Reading an antibody interface on a Beggiatoa transcriptional regulator

The surface this antibody covers is a patch of short helices and connecting loops on a transcriptional regulator from Beggiatoa. Arginines and lysines are plentiful there, interspersed with nonpolar side chains.

Target sequence: MDKTTILEQLRDSFGTIEEAAKHFRTSRVLLYQSIDGKGARAVRVALAKHFKVYPSDIWQDGTFTRVIDDYEMTEKMQ

Starting antibody Fv: VH: EVQLVESGGGLVQPGGSLRLSCATSGYTFSNDYIHWMRQAPGKGLEWVAGIDLDTGSTSHNQRFMDRFTISVDKSTSTAYMQMNSLRAEDTAVYYCARLTFSETGDRPELEFVWGQGTLVTVSS VL: DIQMTQSPSSLSASVGDRVTITCRASQDIYNSLNWYQQKPGKAPKLLIYYADRLQSGVPSRFSGSGSGTDYTLTISSLQPEDFATYYCQQLDSYPFTFGQGTKVEIK

Backbone model:
């Protein structure tokens, strides 16, 4: 997903970027930084969860690996 | 649990330089910012600068006119603030603080943890 | 820069009193506001983030409210350990400015 698509979908979900920032318990400036791939990892993970994708599907600069639950990973590998 | 320890404060003459350090512990993933604040004796709090620990992106309060610059060493989880051209009005306790967002749940939960501060005294 | 103005600058109250402190921003800060408590000789401690979220470990007698430019910290029943100076800080836009502080004295 590119930045324009992320912003459009956030506006569709929340009405404004200000309301999206309220939802993610962050500020407007920090949310824009997260969308740019320059913000806190936890905010970027929350964005990916909202879009129902992995963070690596949004930010493909090698910053993320797929998140794996240790319990699910252990059980599924057996 | 996150803990921050500032160091590098002390007495310096006007025009001198100091480098402050902010060592963090208890952190296993980079999800946060380090911010520097200061508080002159008997005065209020002032935001100085911030740095994103993942990207190294910085923001600075322009009132310091680039005299203070911040950096991070990710391998040691240590943030630095280089202070140059110090003046008497820069005398303050300098705090670092870590702004962290949790990775769990639908909404991030914010934590903002302050160190205990390091005193910088600029005097002849 | 966003200017943050706290009211009052100081107050005295008795144990058990309800105390309110206000913070006004020079423009909308979209609830991106923290409240801190600072005791003499100590680092500030976060009480409330995002205007109304209580930080973990903070007593429930502390609460935050407000929106737009006007925000309030409330202590529902003042305790002796609440003697401190309280600060607001906006985090909407750089630089992340603080209010000037409110000193709370216990009678």
């Amino acid at each position: 997903m590119d930045k324009t698509t992320i912003l459009e979908q956030l506006r569709d979900s929340f009405g404004t970027i200000e309301e999206a920032a309220k939802h993610f318990r962050t500020s407007r400036v920090l949310l824009y930084q997260s969308i740019d791939g320059k913000g806190a990892r936890a905010v970027r993970v929350a964005l990916a969860k909202h879009f129902k994708v992995y963070p690596s599907d949004i930010w493909q600069d090698g910053t993320f690996t797929r998140v794996i639950d240790d319990y699910e990973m252990t059980e599924k590998m057996q | 649990e996150v803990q921050l320890v500032e160091s590098g404060g002390g007495l310096v003459q006007p025009g001198g330089s100091l480098r402050l350090s902010c060592a963090t512990s208890g952190y296993t993933f980079s999800n946060d910012y380090i911010h520097w604040m200061r508080q002159a004796p008997g005065k209020g709090l002032e935001w100085v600068a911030g740095i994103d620990l993942d990207t190294g992106s910085t923001s600075h309060n322009q009132r310091f006119m680039d005299r203070f610059t911040i950096s991070v060493d990710k391998s040691t989880s240590t943030a630095y603030m280089q202070m140059n051209s110090l003046r008497a009005e820069d005398t303050a306790v300098y705090y670092c603080a870590r702004l962290t967002f949790s990775e769990t749940g639908d909404r991030p939960e914010l934590e903002f943890v302050w160190g205990q501060g390091t005193l910088v005294t600029v005097s002849s | 820069d966003i200017q943050m103005t706290q009211s009052p600058s100081s107050l005295s109250a008795s144990v058990g009193d309800r105390v309110t402190i206000t913070c006004r921003a020079s423009q909308d800060i979209y609830n991106s506001l923290n409240w801190y408590q600072q005791k003499p000789g100590k680092a500030p401690k976060l009480l409330i983030y995002y205007a109304d979220r209580l930080q973990s470990g903070v007593p429930s007698r502390f609460s935050g409210s407000g929106s737009g430019t006007d925000y309030t910290l409330t202590i529902s029943s003042l305790q002796p350990e609440d003697f401190a100076t309280y600060y607001c800080q906006q985090l909407d836009s750089y630089p992340f400015t603080f209010g000037q502080g409110t000193k709370v004295e216990i009678k």

Antibody residues carry the label HC (heavy chain) or LC (light chain), and unlabelled residues belong to the target. Numbering runs sequentially along each chain. Every structure here, and every gain, loss or tie, is computed rather than measured. Each variant is built on and compared with the template, the best design so far.

What happens with HC E103L and HC P108L, both in CDR-H3? HC Glu103 forms a salt bridge with Arg41 and touches Ala42, while HC Pro108 rests on Ala46.

Prediction: The variant is far superior by the score and becomes the template. HC Leu103 lies against Val45, Ala46 and Lys49. HC Leu108 contacts Phe24, Thr26, Ala42 and Val43, and makes a backbone hydrogen bond with Phe24. Unlike proline, leucine offers a backbone NH and a projecting nonpolar side chain, which may suit this patch, though neither edit is tested alone.

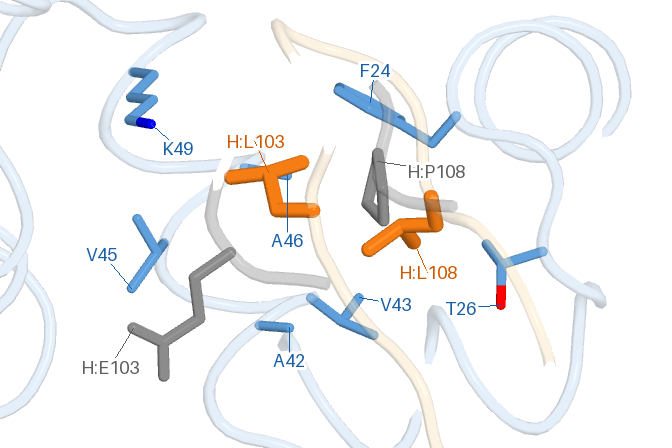
HC P108L and HC E103L near Phe24, Val43 and Lys49, with old side chains gray, new ones orange and target residues blue. Here and below, any dashes link polar atoms that lie close in one sampled model; some don't hold up in repeat predictions, and the text doesn't count them.

How do HC D54S, HC L103F and HC G105R fare together? HC Asp54, in CDR-H2, pairs with Arg44. HC Leu103 covers Val45, Ala46 and Lys49, and HC Gly105 grazes Lys49 and Lys76.

Prediction: This is a poorer predicted binder, so the template stays. HC Phe103 adds Ala42 and Lys76 to its neighbors, and HC Arg105 hydrogen-bonds to the backbone of Lys76 and Gln78. HC Ser54, however, gives up the salt bridge, a loss that may outweigh those additions.

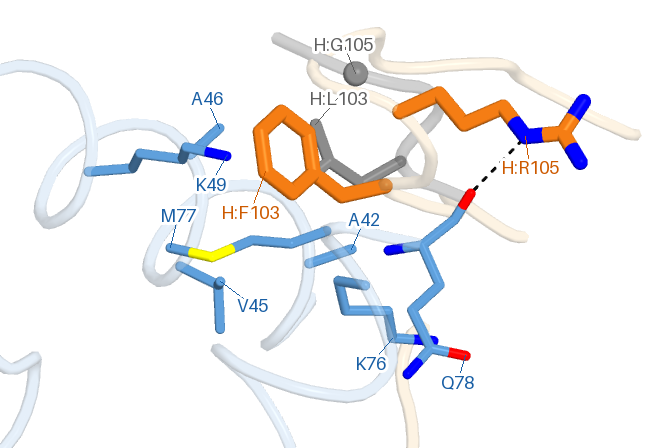
HC L103F and HC G105R with Val45, Lys49, Lys76 and Gln78.

What follows from HC D106V with LC L91M? HC Asp106, in CDR-H3, hydrogen-bonds to His23, and LC Leu91, in CDR-L3, bonds to Ser27 through its backbone.

Prediction: The score is about level, and the edits are not kept. LC Met91 preserves the Ser27 bond, which needs no particular side chain. HC Val106 has no lasting contact, suggesting that the His23 bond is dispensable here.

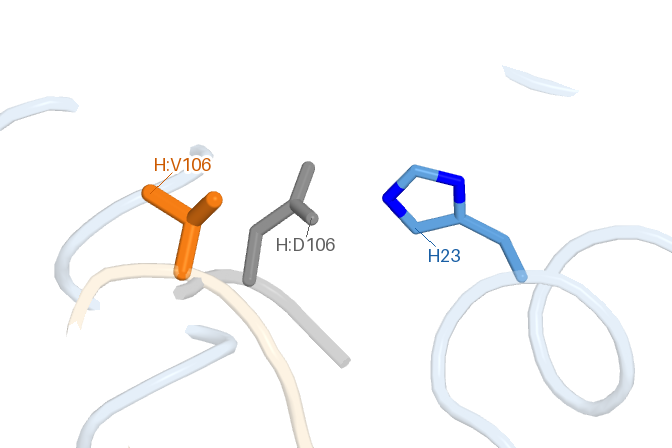
HC D106V beside His23.

What does LC Y30V do on its own? In CDR-L1, LC Tyr30 leans on Glu18 and Arg28.

Prediction: It gives a better predicted binder and is carried forward. LC Val30 keeps both neighbors and adds Lys22. The backbone of LC Asp28 now bonds to Arg28, and LC Asp92 presses against that arginine too. The smaller side chain probably lets these loops settle closer.

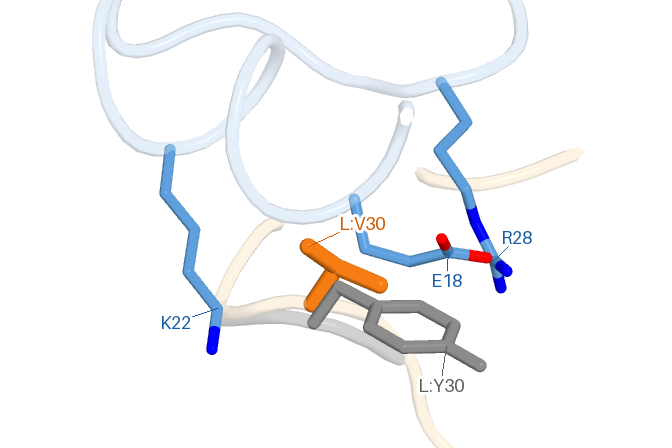
LC Y30V among Glu18, Lys22 and Arg28.

Where do HC D52N, HC R107G and LC V30Y lead? HC Asp52, in CDR-H2, bonds to the Gly39 backbone. HC Arg107, in CDR-H3, bonds to the His23 backbone and lies against the similarly charged Arg25. LC Val30 touches Glu18, Lys22 and Arg28.

Prediction: Far inferior by the score, this variant is dropped. HC Asn52 still bonds to Gly39, but HC Gly107 loses His23 and LC Tyr30 loses Lys22. Undoing the valine edit probably explains part of the decline, and any relief of charge repulsion fails to compensate.

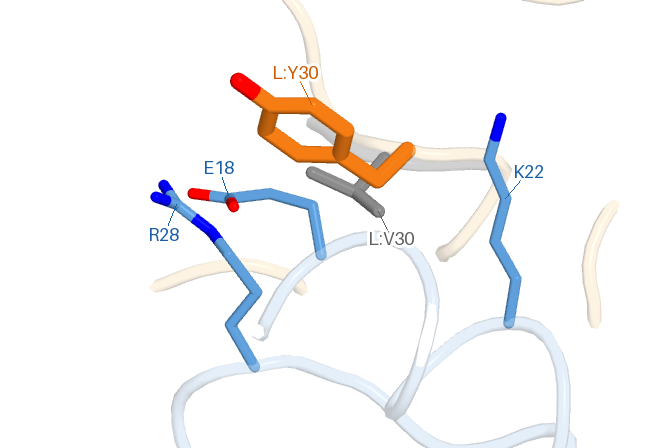
LC V30Y with Glu18, Lys22 and Arg28.

How does the interface respond to LC Y50W? LC Tyr50, in CDR-L2, sits against Lys22, Arg25 and Thr26.

Prediction: Modelled binding is essentially unchanged, and the template stands. LC Trp50 keeps those contacts and reaches Ala21, but the extra ring surface seems to add little.

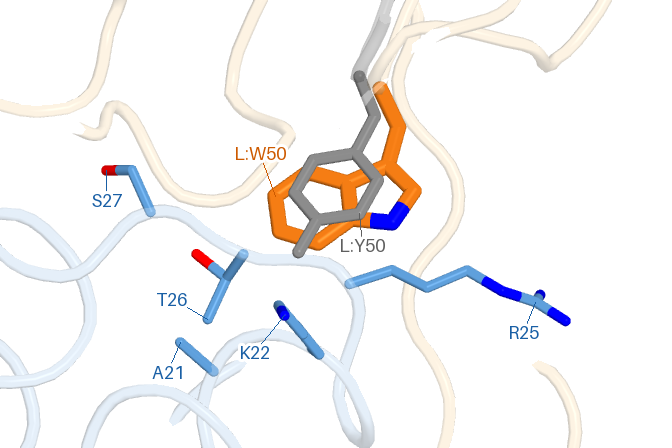
LC Y50W near Ala21, Lys22, Arg25 and Thr26.

What comes of HC L103R, HC R107Y and LC D92S? HC Leu103 touches Val45, Ala46 and Lys49, and HC Arg107 meets His23 and Arg25. LC Asp92, in CDR-L3, makes a salt bridge with Arg28 and a backbone bond with Val29.

Prediction: The result is a far poorer predicted binder and is discarded. No reliable pose emerges, so new contacts cannot be read. Placing a positive charge near Lys49 and removing the partner of Arg28 are both plausible costs.

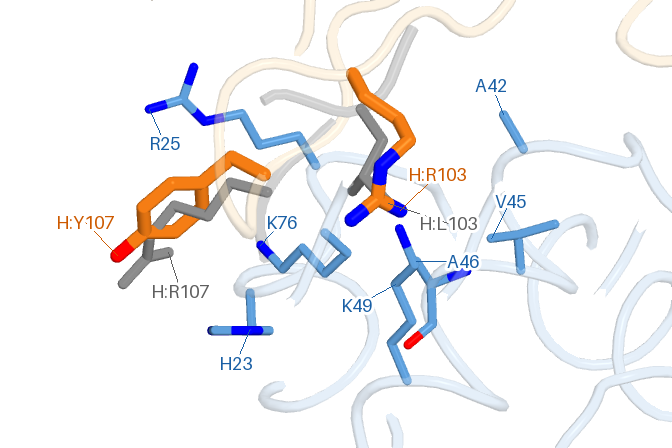
HC L103R and HC R107Y with His23, Arg25 and Lys49.

What about HC Y33W, HC D54I and HC G105R? HC Tyr33, in CDR-H1, contacts Leu30, Gly39 and Ala40 and bonds to the Ala40 backbone. In this template HC Asp54 pairs with Arg41 and Arg44, and the HC Gly105 backbone bonds to Lys49.

Prediction: By the score the variant is far inferior, and the template remains. HC Trp33 meets Gln33 and Gly39 without the Ala40 bond, HC Ile54 finds no stable partner, and HC Arg105 only brushes Lys76 and Gln78. The lost salt bridges are a likely contributor.

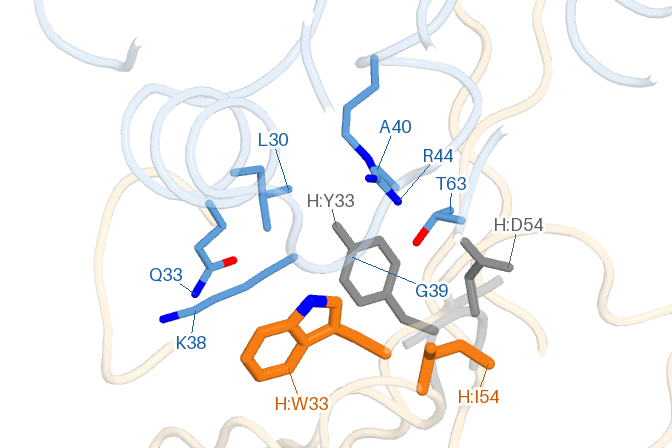
HC Y33W and HC D54I near Gln33, Gly39, Ala40 and Arg44.

How do three nonpolar replacements, HC N31I, HC Y33L and LC D92M, perform? HC Asn31, in CDR-H1, bonds to the backbone of Arg41 and Ala42, HC Tyr33 bonds to that of Ala40, and LC Asp92 pairs with Arg28.

Prediction: They make a much poorer predicted binder, with no dependable pose, and are set aside. None of the new side chains can form the old polar links, which may account for the result.

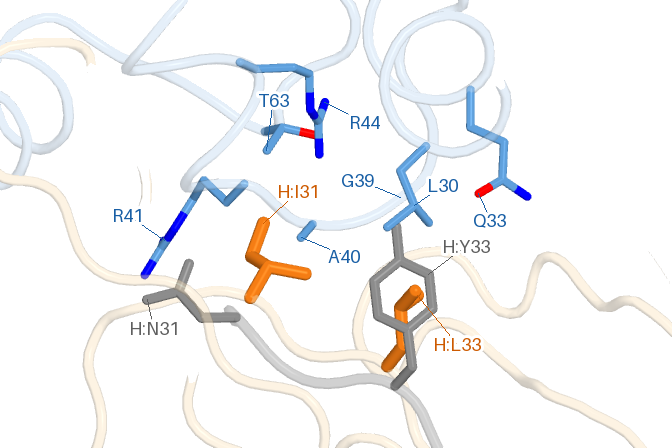
HC N31I and HC Y33L beside Leu30, Ala40 and Arg41.

What if CDR-H3 takes HC F101L, HC G105D and HC L108Y? HC Phe101 nestles against Leu30, Ala40 and Val43, HC Gly105 bonds to Lys49, and HC Leu108 sits among Phe24, Thr26, Ala42 and Val43.

Prediction: The variant is far inferior by the score and is not adopted. Its placement on the target is uncertain. Tyrosine may crowd the space that leucine fills, and losing the phenyl ring may leave a gap, but the three effects cannot be separated.

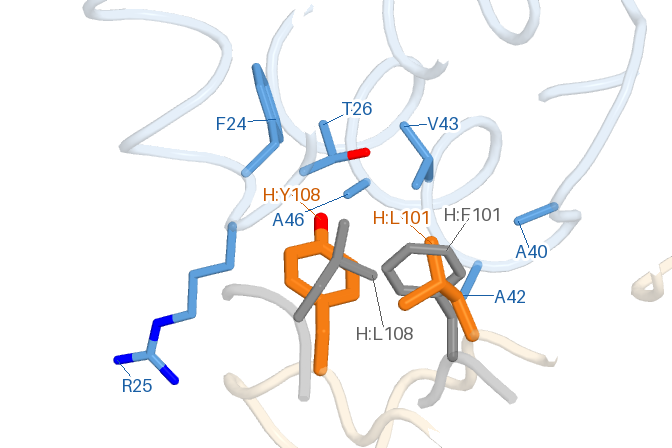
HC L108Y and HC F101L with Phe24, Thr26, Ala40 and Val43.

What is the effect of HC D52S with LC F96N? HC Asp52 bonds to the Gly39 backbone, and LC Phe96, in CDR-L3, covers Val29.

Prediction: A far poorer predicted binder results, leaving the template in place. The antibody shifts, so that HC Ser52 merely skims Arg66, LC Asn96 has no consistent contact, and HC Leu108 no longer rests on Phe24. Either original side chain could help hold the antibody in position.

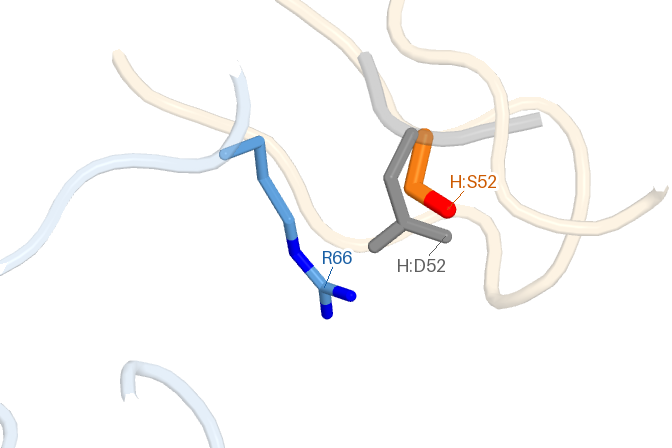
HC D52S near Arg66, with the old binder laid onto the new pose.

What happens when HC Y33F removes a single hydroxyl group? HC Tyr33 touches Leu30, Gly39 and Ala40 and bonds to the Ala40 backbone.

Prediction: The score hardly moves, and tyrosine is retained. HC Phe33 touches only Ala40, while CDR-H3 gains contacts with Phe24, Ala42 and Ala46. The hydroxyl appears unnecessary, perhaps because these adjustments offset its loss.

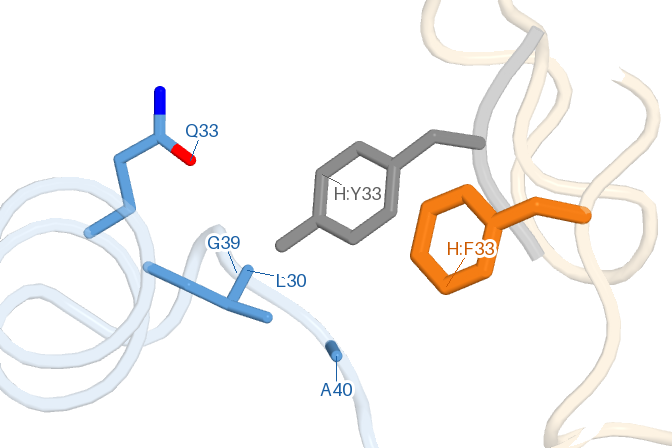
HC Y33F with Leu30, Gly39 and Ala40.

How does LC Y94V fare? LC Tyr94, in CDR-L3, lies on Val29 and Gln33 and hydrogen-bonds to the latter.

Prediction: This is a comparable predicted binder, and the template is unchanged. LC Val94 makes no persistent contact, while HC Asp106 gains Phe24 and Ala46. The tyrosine's contacts seem to be replaceable.

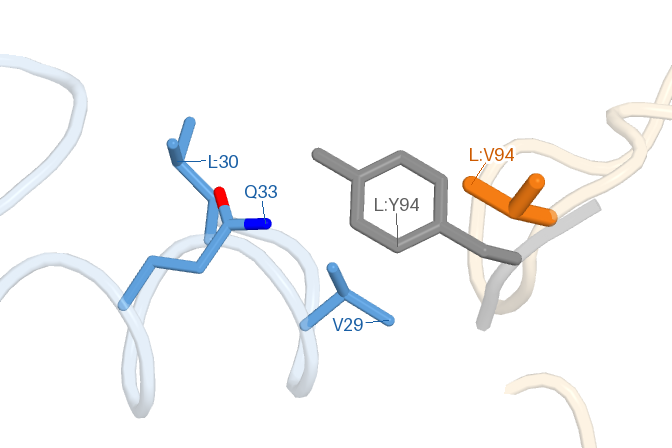
LC Y94V near Val29, Leu30 and Gln33.

What does LC Y50P bring? It replaces the aromatic ring lying against Lys22, Arg25 and Thr26.

Prediction: The variant roughly ties with the template and is not kept. LC Pro50 only grazes Arg25. Since tryptophan and proline both score much like tyrosine, this position probably bears little of the load.

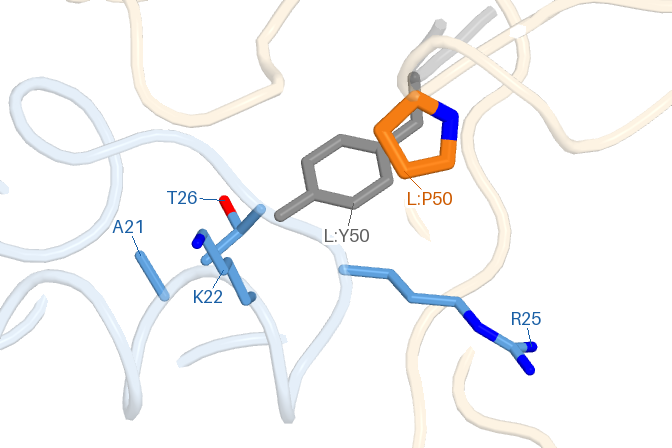
LC Y50P beside Lys22, Arg25 and Thr26.

How do LC Y50W and LC D92S behave as a pair? LC Tyr50 contacts Lys22, Arg25 and Thr26, while LC Asp92 holds Arg28 by a salt bridge and Val29 by a backbone bond.

Prediction: The pair is far inferior by the score and is rejected. LC Trp50 still meets Arg25 and Thr26, but LC Ser92 loses Arg28 and scarcely reaches Ser27 and Val29. Because LC Y50W alone is neutral, the loss of LC Asp92 is the likely cause.

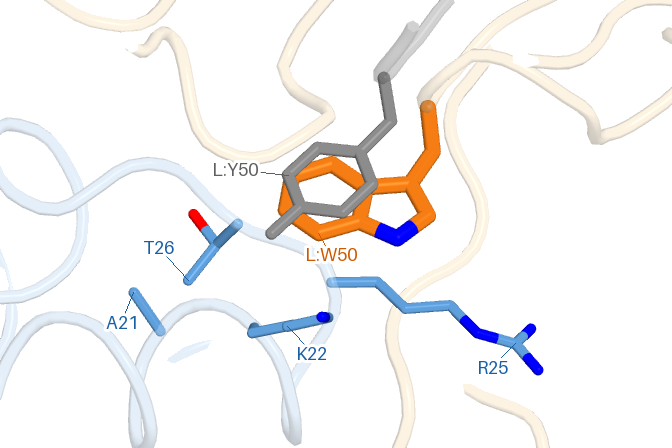
LC Y50W with Ala21, Lys22, Arg25 and Thr26.

What results from HC D54T, HC F101K and LC L91I? HC Asp54 pairs with Arg41 and Arg44, HC Phe101 contacts Leu30, Ala40 and Val43, and the LC Leu91 backbone bonds to Ser27.

Prediction: This far poorer predicted binder has no trustworthy pose, and the template holds. The edits remove an acid facing two arginines and put a charge where nonpolar groups meet, either of which could be costly.

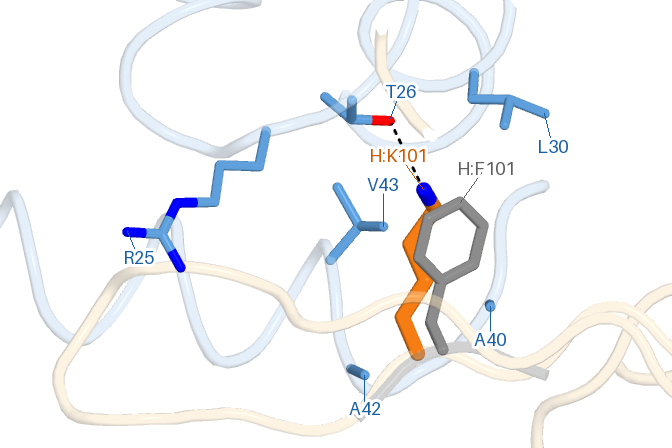
HC F101K among Leu30, Ala40 and Val43.

Where do HC L103E, LC Y50Q and LC D52N take the design? HC Leu103 touches Val45, Ala46 and Lys49. In CDR-L2, LC Tyr50 meets Lys22, Arg25 and Thr26, and LC Asp52 has no regular target partner.

Prediction: The variant is superior by the score and becomes the template. HC Glu103 lies on Val45 and forms salt bridges with Lys49 and Lys76, while HC Asp106 gains a hydrogen bond to His50. LC Gln50 touches only Arg25, and LC Asn52 still lacks a partner. The new charge pairs are a plausible reason, though no edit is isolated. This same glutamate pairs with Arg41 in the starting design, so its role appears to depend on the surrounding loop.

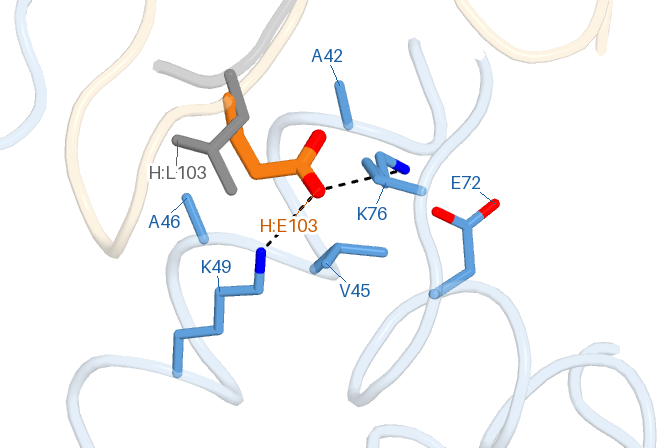
HC L103E with Val45, Lys49 and Lys76.

That variant is the best overall, and a far better predicted binder than the start. It carries HC P108L, LC Y30V, LC Y50Q and LC D52N, with HC Glu103 restored.

Final design: VH: EVQLVESGGGLVQPGGSLRLSCATSGYTFSNDYIHWMRQAPGKGLEWVAGIDLDTGSTSHNQRFMDRFTISVDKSTSTAYMQMNSLRAEDTAVYYCARLTFSETGDRLELEFVWGQGTLVTVSS VL: DIQMTQSPSSLSASVGDRVTITCRASQDIVNSLNWYQQKPGKAPKLLIYQANRLQSGVPSRFSGSGSGTDYTLTISSLQPEDFATYYCQQLDSYPFTFGQGTKVEIK

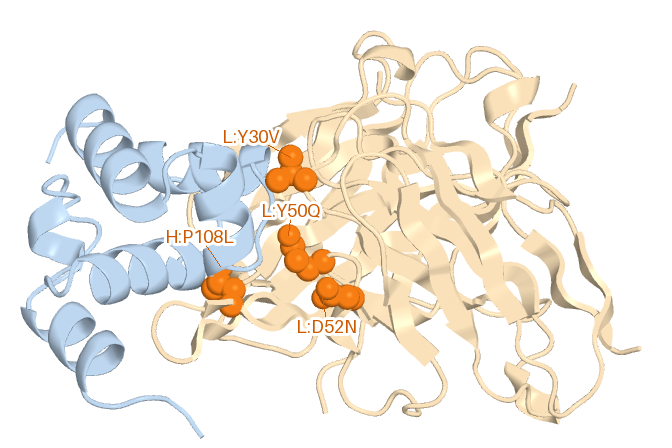
The whole final complex, with the target pale blue, the binder pale orange and side chains that differ from the start as orange spheres.

The predictions favor a nonpolar center bordered by acids. In the center, HC Phe101 and HC Leu108 cover the patch around Phe24, Leu30 and Val43, with the leucine also supplying a backbone hydrogen bond. Around them, LC Asp92 pairs with Arg28, HC Asp54 with Arg41 and Arg44, and HC Glu103 with Lys49 and Lys76. Among these acids, the evidence is clearest for LC Asp92.

Compact LC Val30 is preferred to tyrosine. HC Asn31, HC Asp52 and LC Phe96 look worth keeping, although they are changed only alongside other residues. LC positions 50 and 94 tolerate the single edits tried, and HC position 33 accepts phenylalanine. The predictions argue against stripping the acids that face the target's arginines, adding positive charge at HC positions 101, 103 or 105, and resizing the central nonpolar pair, with the caution that these warnings come from combined edits.